Interviewer: The target is a DCC1-like thiol-disulfide oxidoreductase family protein from unclassified Pelagicoccus, and the sequence shown may be just one domain of it. The binder is a nanobody of 120 residues.
Target sequence: MRSRKTDVLPLERPLLVWDGDCDFCKRCVLLWRRLVKQNVDDCPYQECSMQLDSVSSEQFARRVYLLEPGGNHLGGASAVYRSLASTRLRFLDRLYSKSHTFAAISETVYAFVARHRSVFSELLGALLPKKA
Starting nanobody: QVQLQESGGGLVQAGGSLRLSCAASGSTFRFYYMGWYRQAPGKQRELVAHSYSYGDTDYADSVKGRFTISRDNAKNTVYLQMNSLKPEDTAVYYCNARQFLRGYRVAVYWGQGTQVTVSS

Modelled complex:
């Protein structure tokens, strides 16, 4: 008899997609996991990039993406903040939504860190104050 | 047709050990999650441990330090080493696997379950 124990379901939780070949990104995801617990899933794009037809592997390599149930996605700082909305840091997502200035600064800082992640990876490994 | 088959359950004295295995058949693709849930009579199914394809693991607080999940990707098999077993660990243990699919979907696979009974 065929098993009834296999289901194909829509996403039930947001899915953070990140660059599995990036050591800095992996360290960030490990810290991020402690904050979100099991409220948000994650997957390296090398293993799940096929979920987004409109986002290329190069784009996944440049920034993180958050896939939301229902088919929406966010990238960059907005993805990070939205992924933290179930935690005590939920104010970041609200500020991003309400303030153009906060959003612009956030994405600028994100882009700067992403461009220089080899430097920040070395700083994280050698001098690291842990992200709170 | 992917099927998960658990094995290794049984009766054991408190303080003892068991090793559960779960083999996936009918597929050669790599699951994002493989892991274990358990359900005691009259209770809801609860997470015990997950193994992510990228090597990270996650454990329920009640089993940390006593249970270890490990994974053999070549055989699509996940293991749960259960040490220092307590009567409250008595439950049916279910293997679970998940694969994220295109179009904002996830394939969720469950095994049939294996009984673990810990006598005091």
What does the site look like?

Designer: It centers on target strands, with nearby helices and loops. Val8, Leu9, Pro10, Leu11 and Leu15 offer greasy surface, while Asp41, Asp42 and Glu47 bring negative charge and Lys26 and Arg33 positive charge. The binder's CDR3 runs along the target's edge: the backbones of its Tyr104, Val106 and Val108 hydrogen-bond with those of Leu11, Leu9 and Asp7. In CDR1, Arg30 forms a salt bridge with Glu47. Everything here, structures and binding effects alike, is estimated by computation and has yet to be tested at the bench. Numbering is sequential along each chain.

Interviewer: How does Ser53 to Ala, in CDR2, alter the way the binder recognizes the target?

Designer: Recognition is predicted to improve, so this candidate becomes the parent sequence. The contacts don't readily explain it. Ser53 hydrogen-bonds to the target's Glu47, and Ala53 has no steady contact. Tyr32 and Tyr33 also lose contacts with Asp42 and Asp41. In return, the binder's Tyr54 packs against Arg33 and its Val106 reaches Leu11.

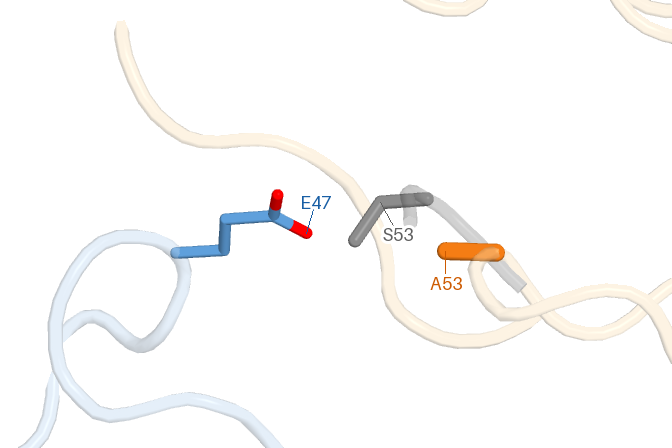
Ser53 to Ala near the target's Glu47, with the old side chain in gray, the new one in orange and the target residue in blue. In every panel, a dashed line is a polar contact in that particular model; the text counts only contacts that most of the models share.

Interviewer: Next come two changes together, Tyr52 to Asp in CDR2 and Arg102 to Pro in CDR3. Would one expect a lower predicted affinity than the parent sequence has?

Designer: No, better binding is predicted, and the pair is carried forward. Tyr52 has no steady contact, whereas Asp52 forms a salt bridge with the target's Arg33, a sensible match of opposite charges. Arg102 lies against Gln51; Pro102 only grazes Cys48 through Gln51. The modeled pose also shifts, bringing Tyr32 to Arg33, Pro44 and Glu47. The two changes aren't separated, so neither earns the credit alone.

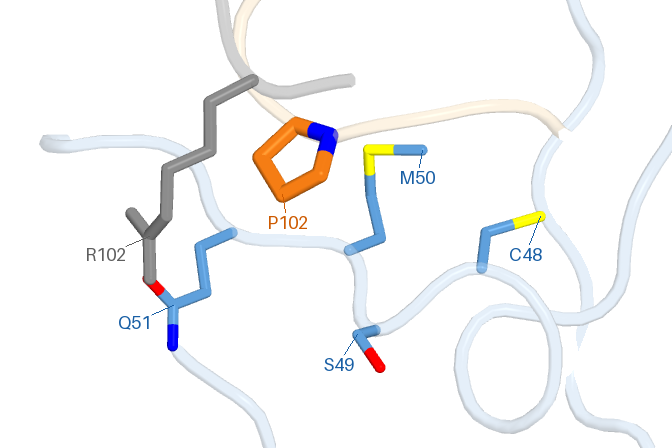
Arg102 to Pro beside the target's Cys48, Ser49, Met50 and Gln51.

Interviewer: Is the CDR3 pair Phe100 to Leu and Gly103 to Asp bad news for predicted binding?

Designer: Yes, binding is predicted to suffer badly, and the parent sequence stays. Phe100 sits among the target's Leu11, Leu15, Asp41, Cys43 and Cys48, and Gly103 lies lightly near Gln51. The model can't place this candidate reliably, so there are no new contacts to compare. Leu does lack the aromatic ring of Phe, and Asp adds a charge, but which matters more is unresolved.

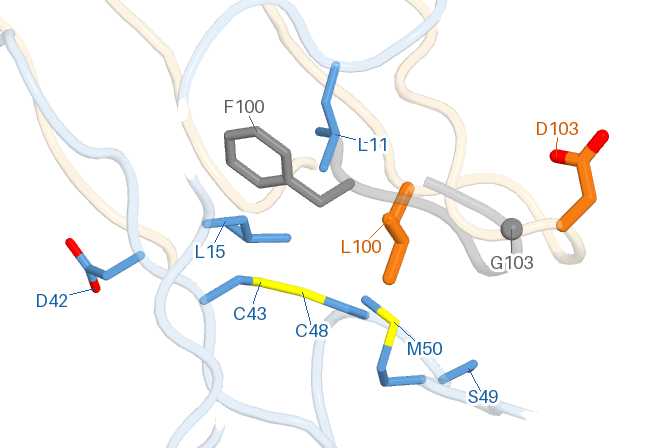
Phe100 to Leu and Gly103 to Asp, laid onto the earlier design's pose, near the target's Leu11, Leu15, Asp42, Cys43, Cys48, Ser49 and Met50.

Interviewer: Does combining Gln99 to Ser with Tyr104 to Phe, both in CDR3, reduce predicted binding to the target?

Designer: Yes, it is predicted to reduce it, so neither change is kept. Gln99 hydrogen-bonds to the backbone of Glu47, and Ser99 has no steady contact. Phe104 keeps the packing of Tyr104 against Leu11, Leu52, Leu67, Gly71 and Asn72, but loses the hydrogen bonds to Gly71's backbone and to His73. Phe has no hydroxyl, which likely accounts for those losses. The pair can't show which position costs more.

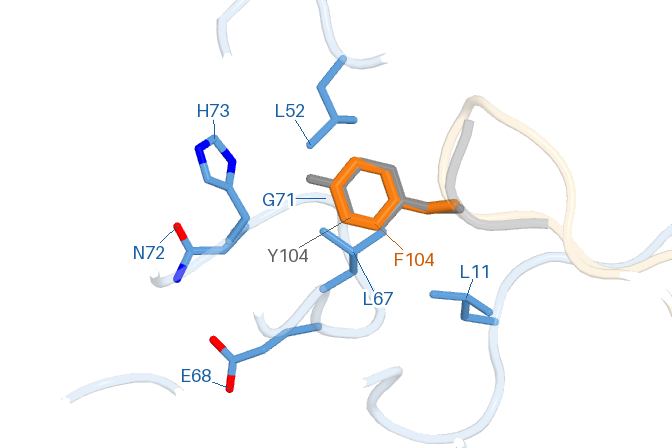
Tyr104 to Phe near the target's Leu11, Leu52, Leu67, Glu68, Gly71, Asn72 and His73.

Interviewer: What is the expected binding outcome of Val106 to Thr plus Val108 to Phe, also in CDR3?

Designer: Probably much diminished binding; the parent sequence stands. Both positions keep their backbone hydrogen bonds, to Leu9 and Asp7. Val106 also packs against Leu9 and Leu11, and Thr106 loses that, perhaps because it is more polar. Phe108 gains packing against Leu9, yet that doesn't rescue the candidate. The separate contributions are unknown.

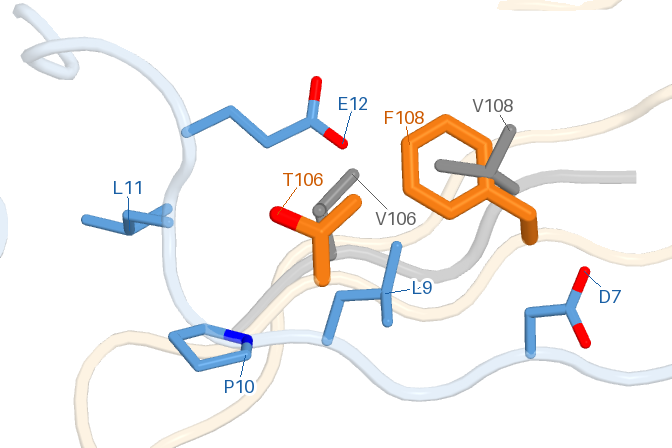
Val106 to Thr and Val108 to Phe near the target's Asp7, Leu9, Pro10, Leu11 and Glu12.

Interviewer: Is Gly103 to Ala, on its own, likely to strengthen binding?

Designer: No, it probably weakens it, so Gly103 is retained. Glycine and alanine alike lie only lightly near the target's Gln51. The visible difference is next door, where Tyr104 loses its packing against Asn72 and its hydrogen bond to His73. Perhaps even a small added side chain disturbs that neighbor.

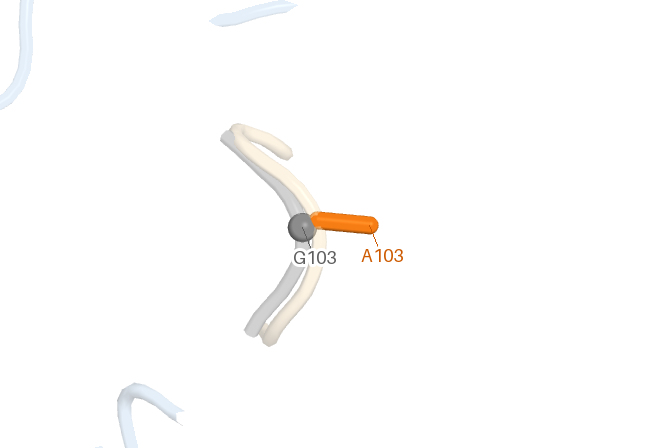
Gly103 to Ala, with no target residue close enough to be drawn.

Interviewer: How does pairing Arg105 to Gly with Val108 to Lys, in CDR3, alter the way the binder recognizes the target?

Designer: Recognition is predicted to worsen greatly, and the parent sequence is unchanged. Arg105 packs against Val8, while Gly105, with no side chain to offer, makes only slight contact with Leu9 and Leu11. Lys108 gains a salt bridge with Glu12, but the backbone hydrogen bond that Val108 shares with Asp7 disappears. The new charge pairing evidently doesn't make up for the combined losses in the model.

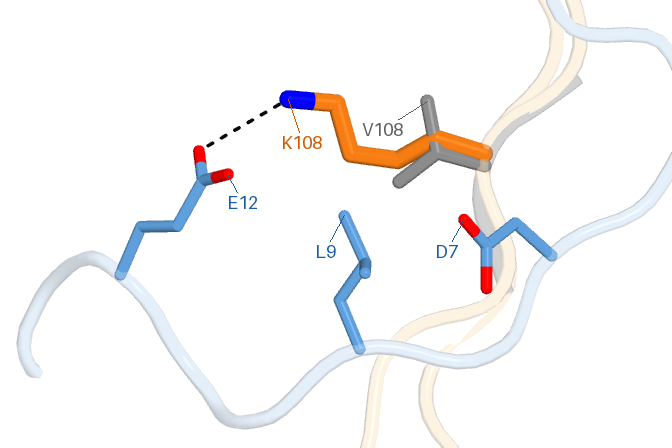
Val108 to Lys near the target's Asp7, Leu9 and Glu12.

Interviewer: Take Tyr104 to Leu with Val106 to Thr. Is this candidate predicted to bind less well than the parent sequence?

Designer: Yes, weaker binding is predicted, and neither change is adopted. Leu104 still packs against Leu11, Leu67 and Gly71, but it loses Leu52, Asn72 and the side-chain hydrogen bonds to Gly71's backbone and His73. Leu has neither ring nor hydroxyl. Thr106 again keeps its backbone bond to Leu9 while losing the packing against Leu9 and Leu11. Either position could be responsible.

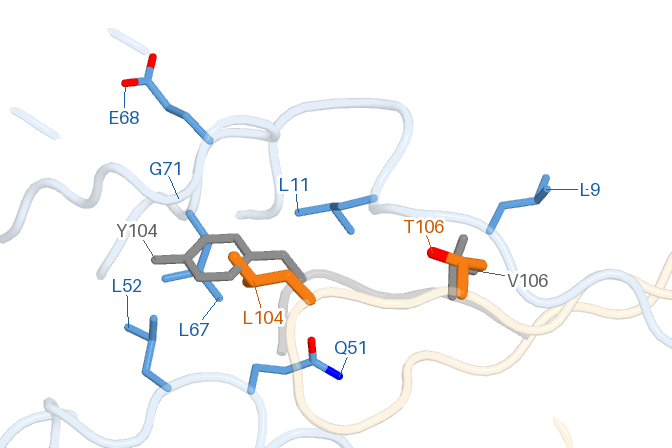
Tyr104 to Leu and Val106 to Thr near the target's Leu9, Leu11, Gln51, Leu52, Leu67, Glu68 and Gly71.

Interviewer: Is Arg105 to Tyr with Tyr109 to Phe, near the end of CDR3, bad news for predicted binding?

Designer: No, good news: binding is predicted to rise, and this candidate is the new parent sequence. Arg105 packs against Val8 alone; Tyr105 covers both Val8 and Pro10, and an aromatic ring plausibly suits that nonpolar patch. Tyr109 has no steady contact, whereas Phe109 packs against Asp7. The gain belongs to the pair, since neither change is isolated.

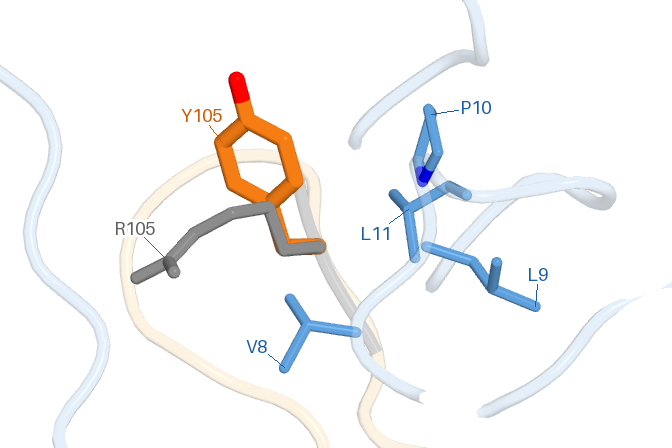
Arg105 to Tyr near the target's Val8, Leu9, Pro10 and Leu11.

Interviewer: Does Tyr54 to Phe in CDR2, together with Pro102 to Thr in CDR3, reduce predicted binding?

Designer: Yes, it is predicted to reduce it sharply, so the parent sequence remains. The contacts don't explain the size of the drop. Phe54 keeps all of Tyr54's packing against Trp18, Lys26 and Pro44. Pro102 lies lightly along Cys48 through Gln51, and Thr102 touches only Ser49 and Met50. The pair leaves the cause open.

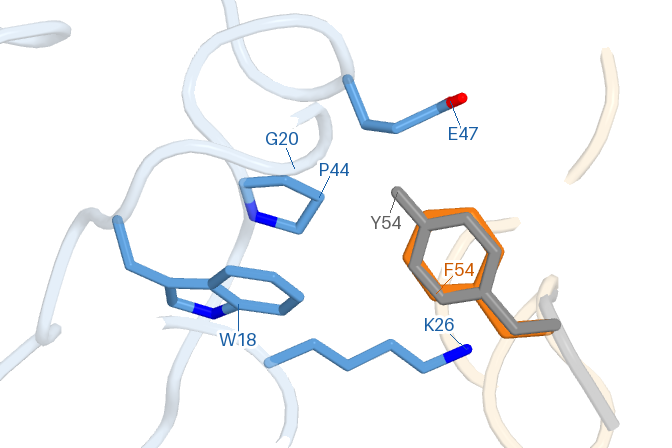
Tyr54 to Phe near the target's Trp18, Gly20, Lys26, Pro44 and Glu47.

Interviewer: What is the expected binding outcome of Tyr54 to Ser alone?

Designer: Probably unchanged binding, so the parent sequence is kept. Tyr54's packing against Trp18, Lys26 and Pro44 gives way to a single hydrogen bond from Ser54 to Lys26. In the model, that polar contact may offset the lost packing, so position 54 looks tolerant.

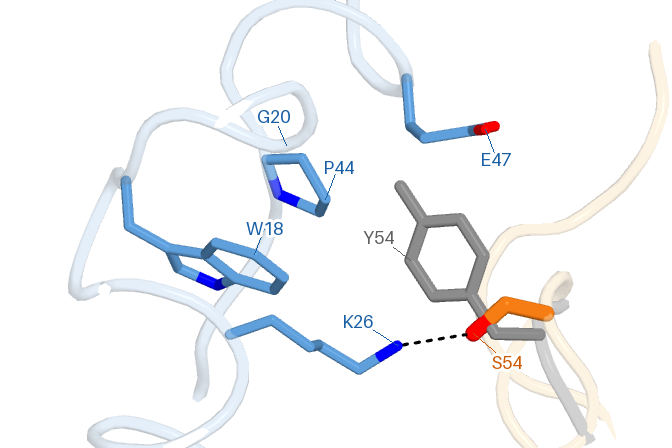
Tyr54 to Ser near the target's Trp18, Gly20, Lys26, Pro44 and Glu47.

Interviewer: Is Ala53 to Ser, combined with Tyr54 to Ser, likely to strengthen binding?

Designer: No, it is probably neutral, and neither change is carried forward. Ser53 regains the hydrogen bond to Glu47, and Ser54 again swaps packing for a hydrogen bond to Lys26. Regaining the Glu47 contact brings no clear predicted benefit here.

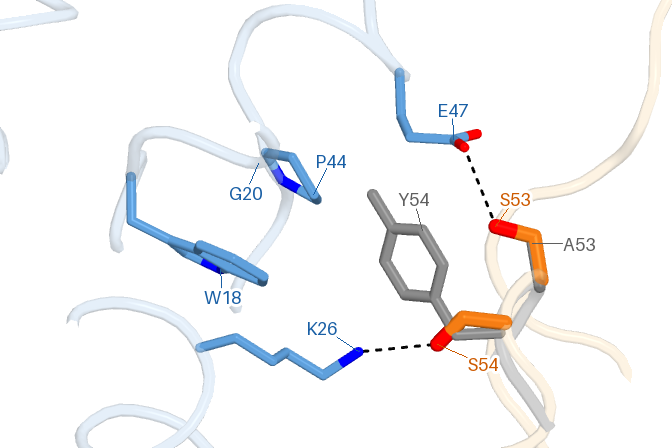
Tyr54 to Ser and Ala53 to Ser near the target's Trp18, Gly20, Lys26, Pro44 and Glu47.

Interviewer: How does Val106 to Glu, a single change, alter the way the binder recognizes the target?

Designer: Recognition is predicted to worsen greatly, and Val106 stays. Val106 packs against Leu9 and Leu11 and pairs with Leu9 through its backbone. With Glu106 the model finds no dependable placement. A negative charge is probably a poor fit for that greasy strip.

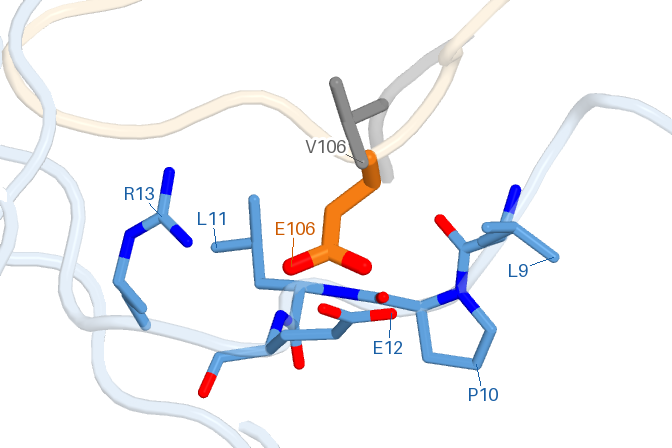
Val106 to Glu, laid onto the earlier design's pose, near the target's Leu9, Pro10, Leu11, Glu12 and Arg13.

Interviewer: Is the candidate with Phe100 to Tyr and Tyr104 to Val predicted to bind less well than the parent sequence?

Designer: Yes, much weaker binding is predicted, and the pair is dropped. Tyr100 retains Phe100's packing and adds a hydrogen bond to Asp41. Val104, however, loses Leu52, Leu67 and Asn72, plus the hydrogen bonds to Gly71's backbone and His73. The smaller side chain at 104 is a plausible cause, though the pairing prevents certainty.

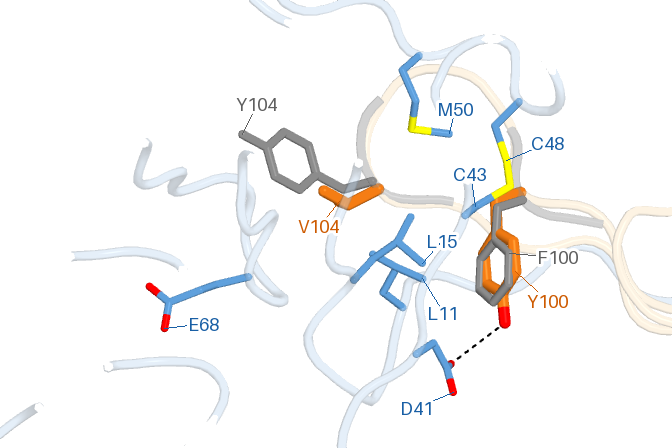
Tyr104 to Val and Phe100 to Tyr near the target's Leu11, Leu15, Asp41, Cys43, Cys48, Met50 and Glu68.

Interviewer: Is Tyr105 to Arg with Val106 to Thr bad news for predicted binding?

Designer: Yes, binding is predicted to suffer, so both original residues stay. Arg105 keeps Val8 but loses Pro10, and Thr106 loses its packing against Leu9 and Leu11 while keeping the backbone bond. Less nonpolar contact along this strand is a likely factor, though the two changes aren't separated.

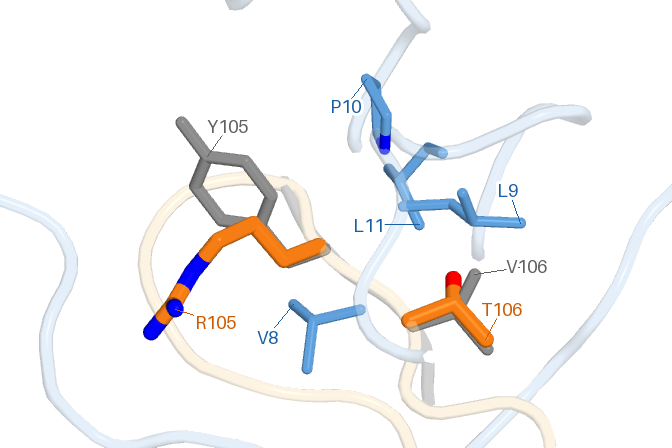
Val106 to Thr and Tyr105 to Arg near the target's Val8, Leu9, Pro10 and Leu11.

Interviewer: Which design stands best overall?

Designer: The one carrying Tyr52 to Asp, Ser53 to Ala, Arg102 to Pro, Arg105 to Tyr and Tyr109 to Phe. It is predicted to bind far better than the start, with moderate confidence in its modeled interface.
Final nanobody: QVQLQESGGGLVQAGGSLRLSCAASGSTFRFYYMGWYRQAPGKQRELVAHSDAYGDTDYADSVKGRFTISRDNAKNTVYLQMNSLKPEDTAVYYCNARQFLPGYYVAVFWGQGTQVTVSS

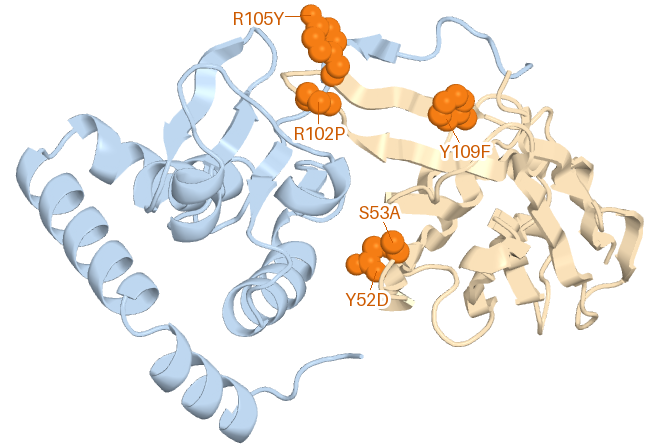
The whole final complex, with the target in pale blue, the binder in pale orange and the side chains that differ from the start as orange spheres.

Interviewer: So what does this target want from a binder?

Designer: The predictions favor a CDR3 that pairs with the target's strand and covers its greasy residues. Position 106 wants a nonpolar side chain such as Val: Glu alone is strongly disfavored, and Thr appears only in losing pairs. Position 103 favors Gly, since even Ala costs predicted binding. Tyr at 104 and Phe at 100 look best kept, and so does Val at 108, but their replacements are tested only in combinations. Tyr at 105 seems to suit Val8 and Pro10, with the same reservation.

In CDR2, Asp52 suits the positive charge of Arg33, though it arrives together with Pro102. Position 54 tolerates Ser, and Ala or Ser at 53 can both serve. The predictions advise against putting negative charge against the Leu9 and Leu11 strip, trimming Tyr104, or counting on one new hydrogen bond or salt bridge to repay lost packing or backbone pairing.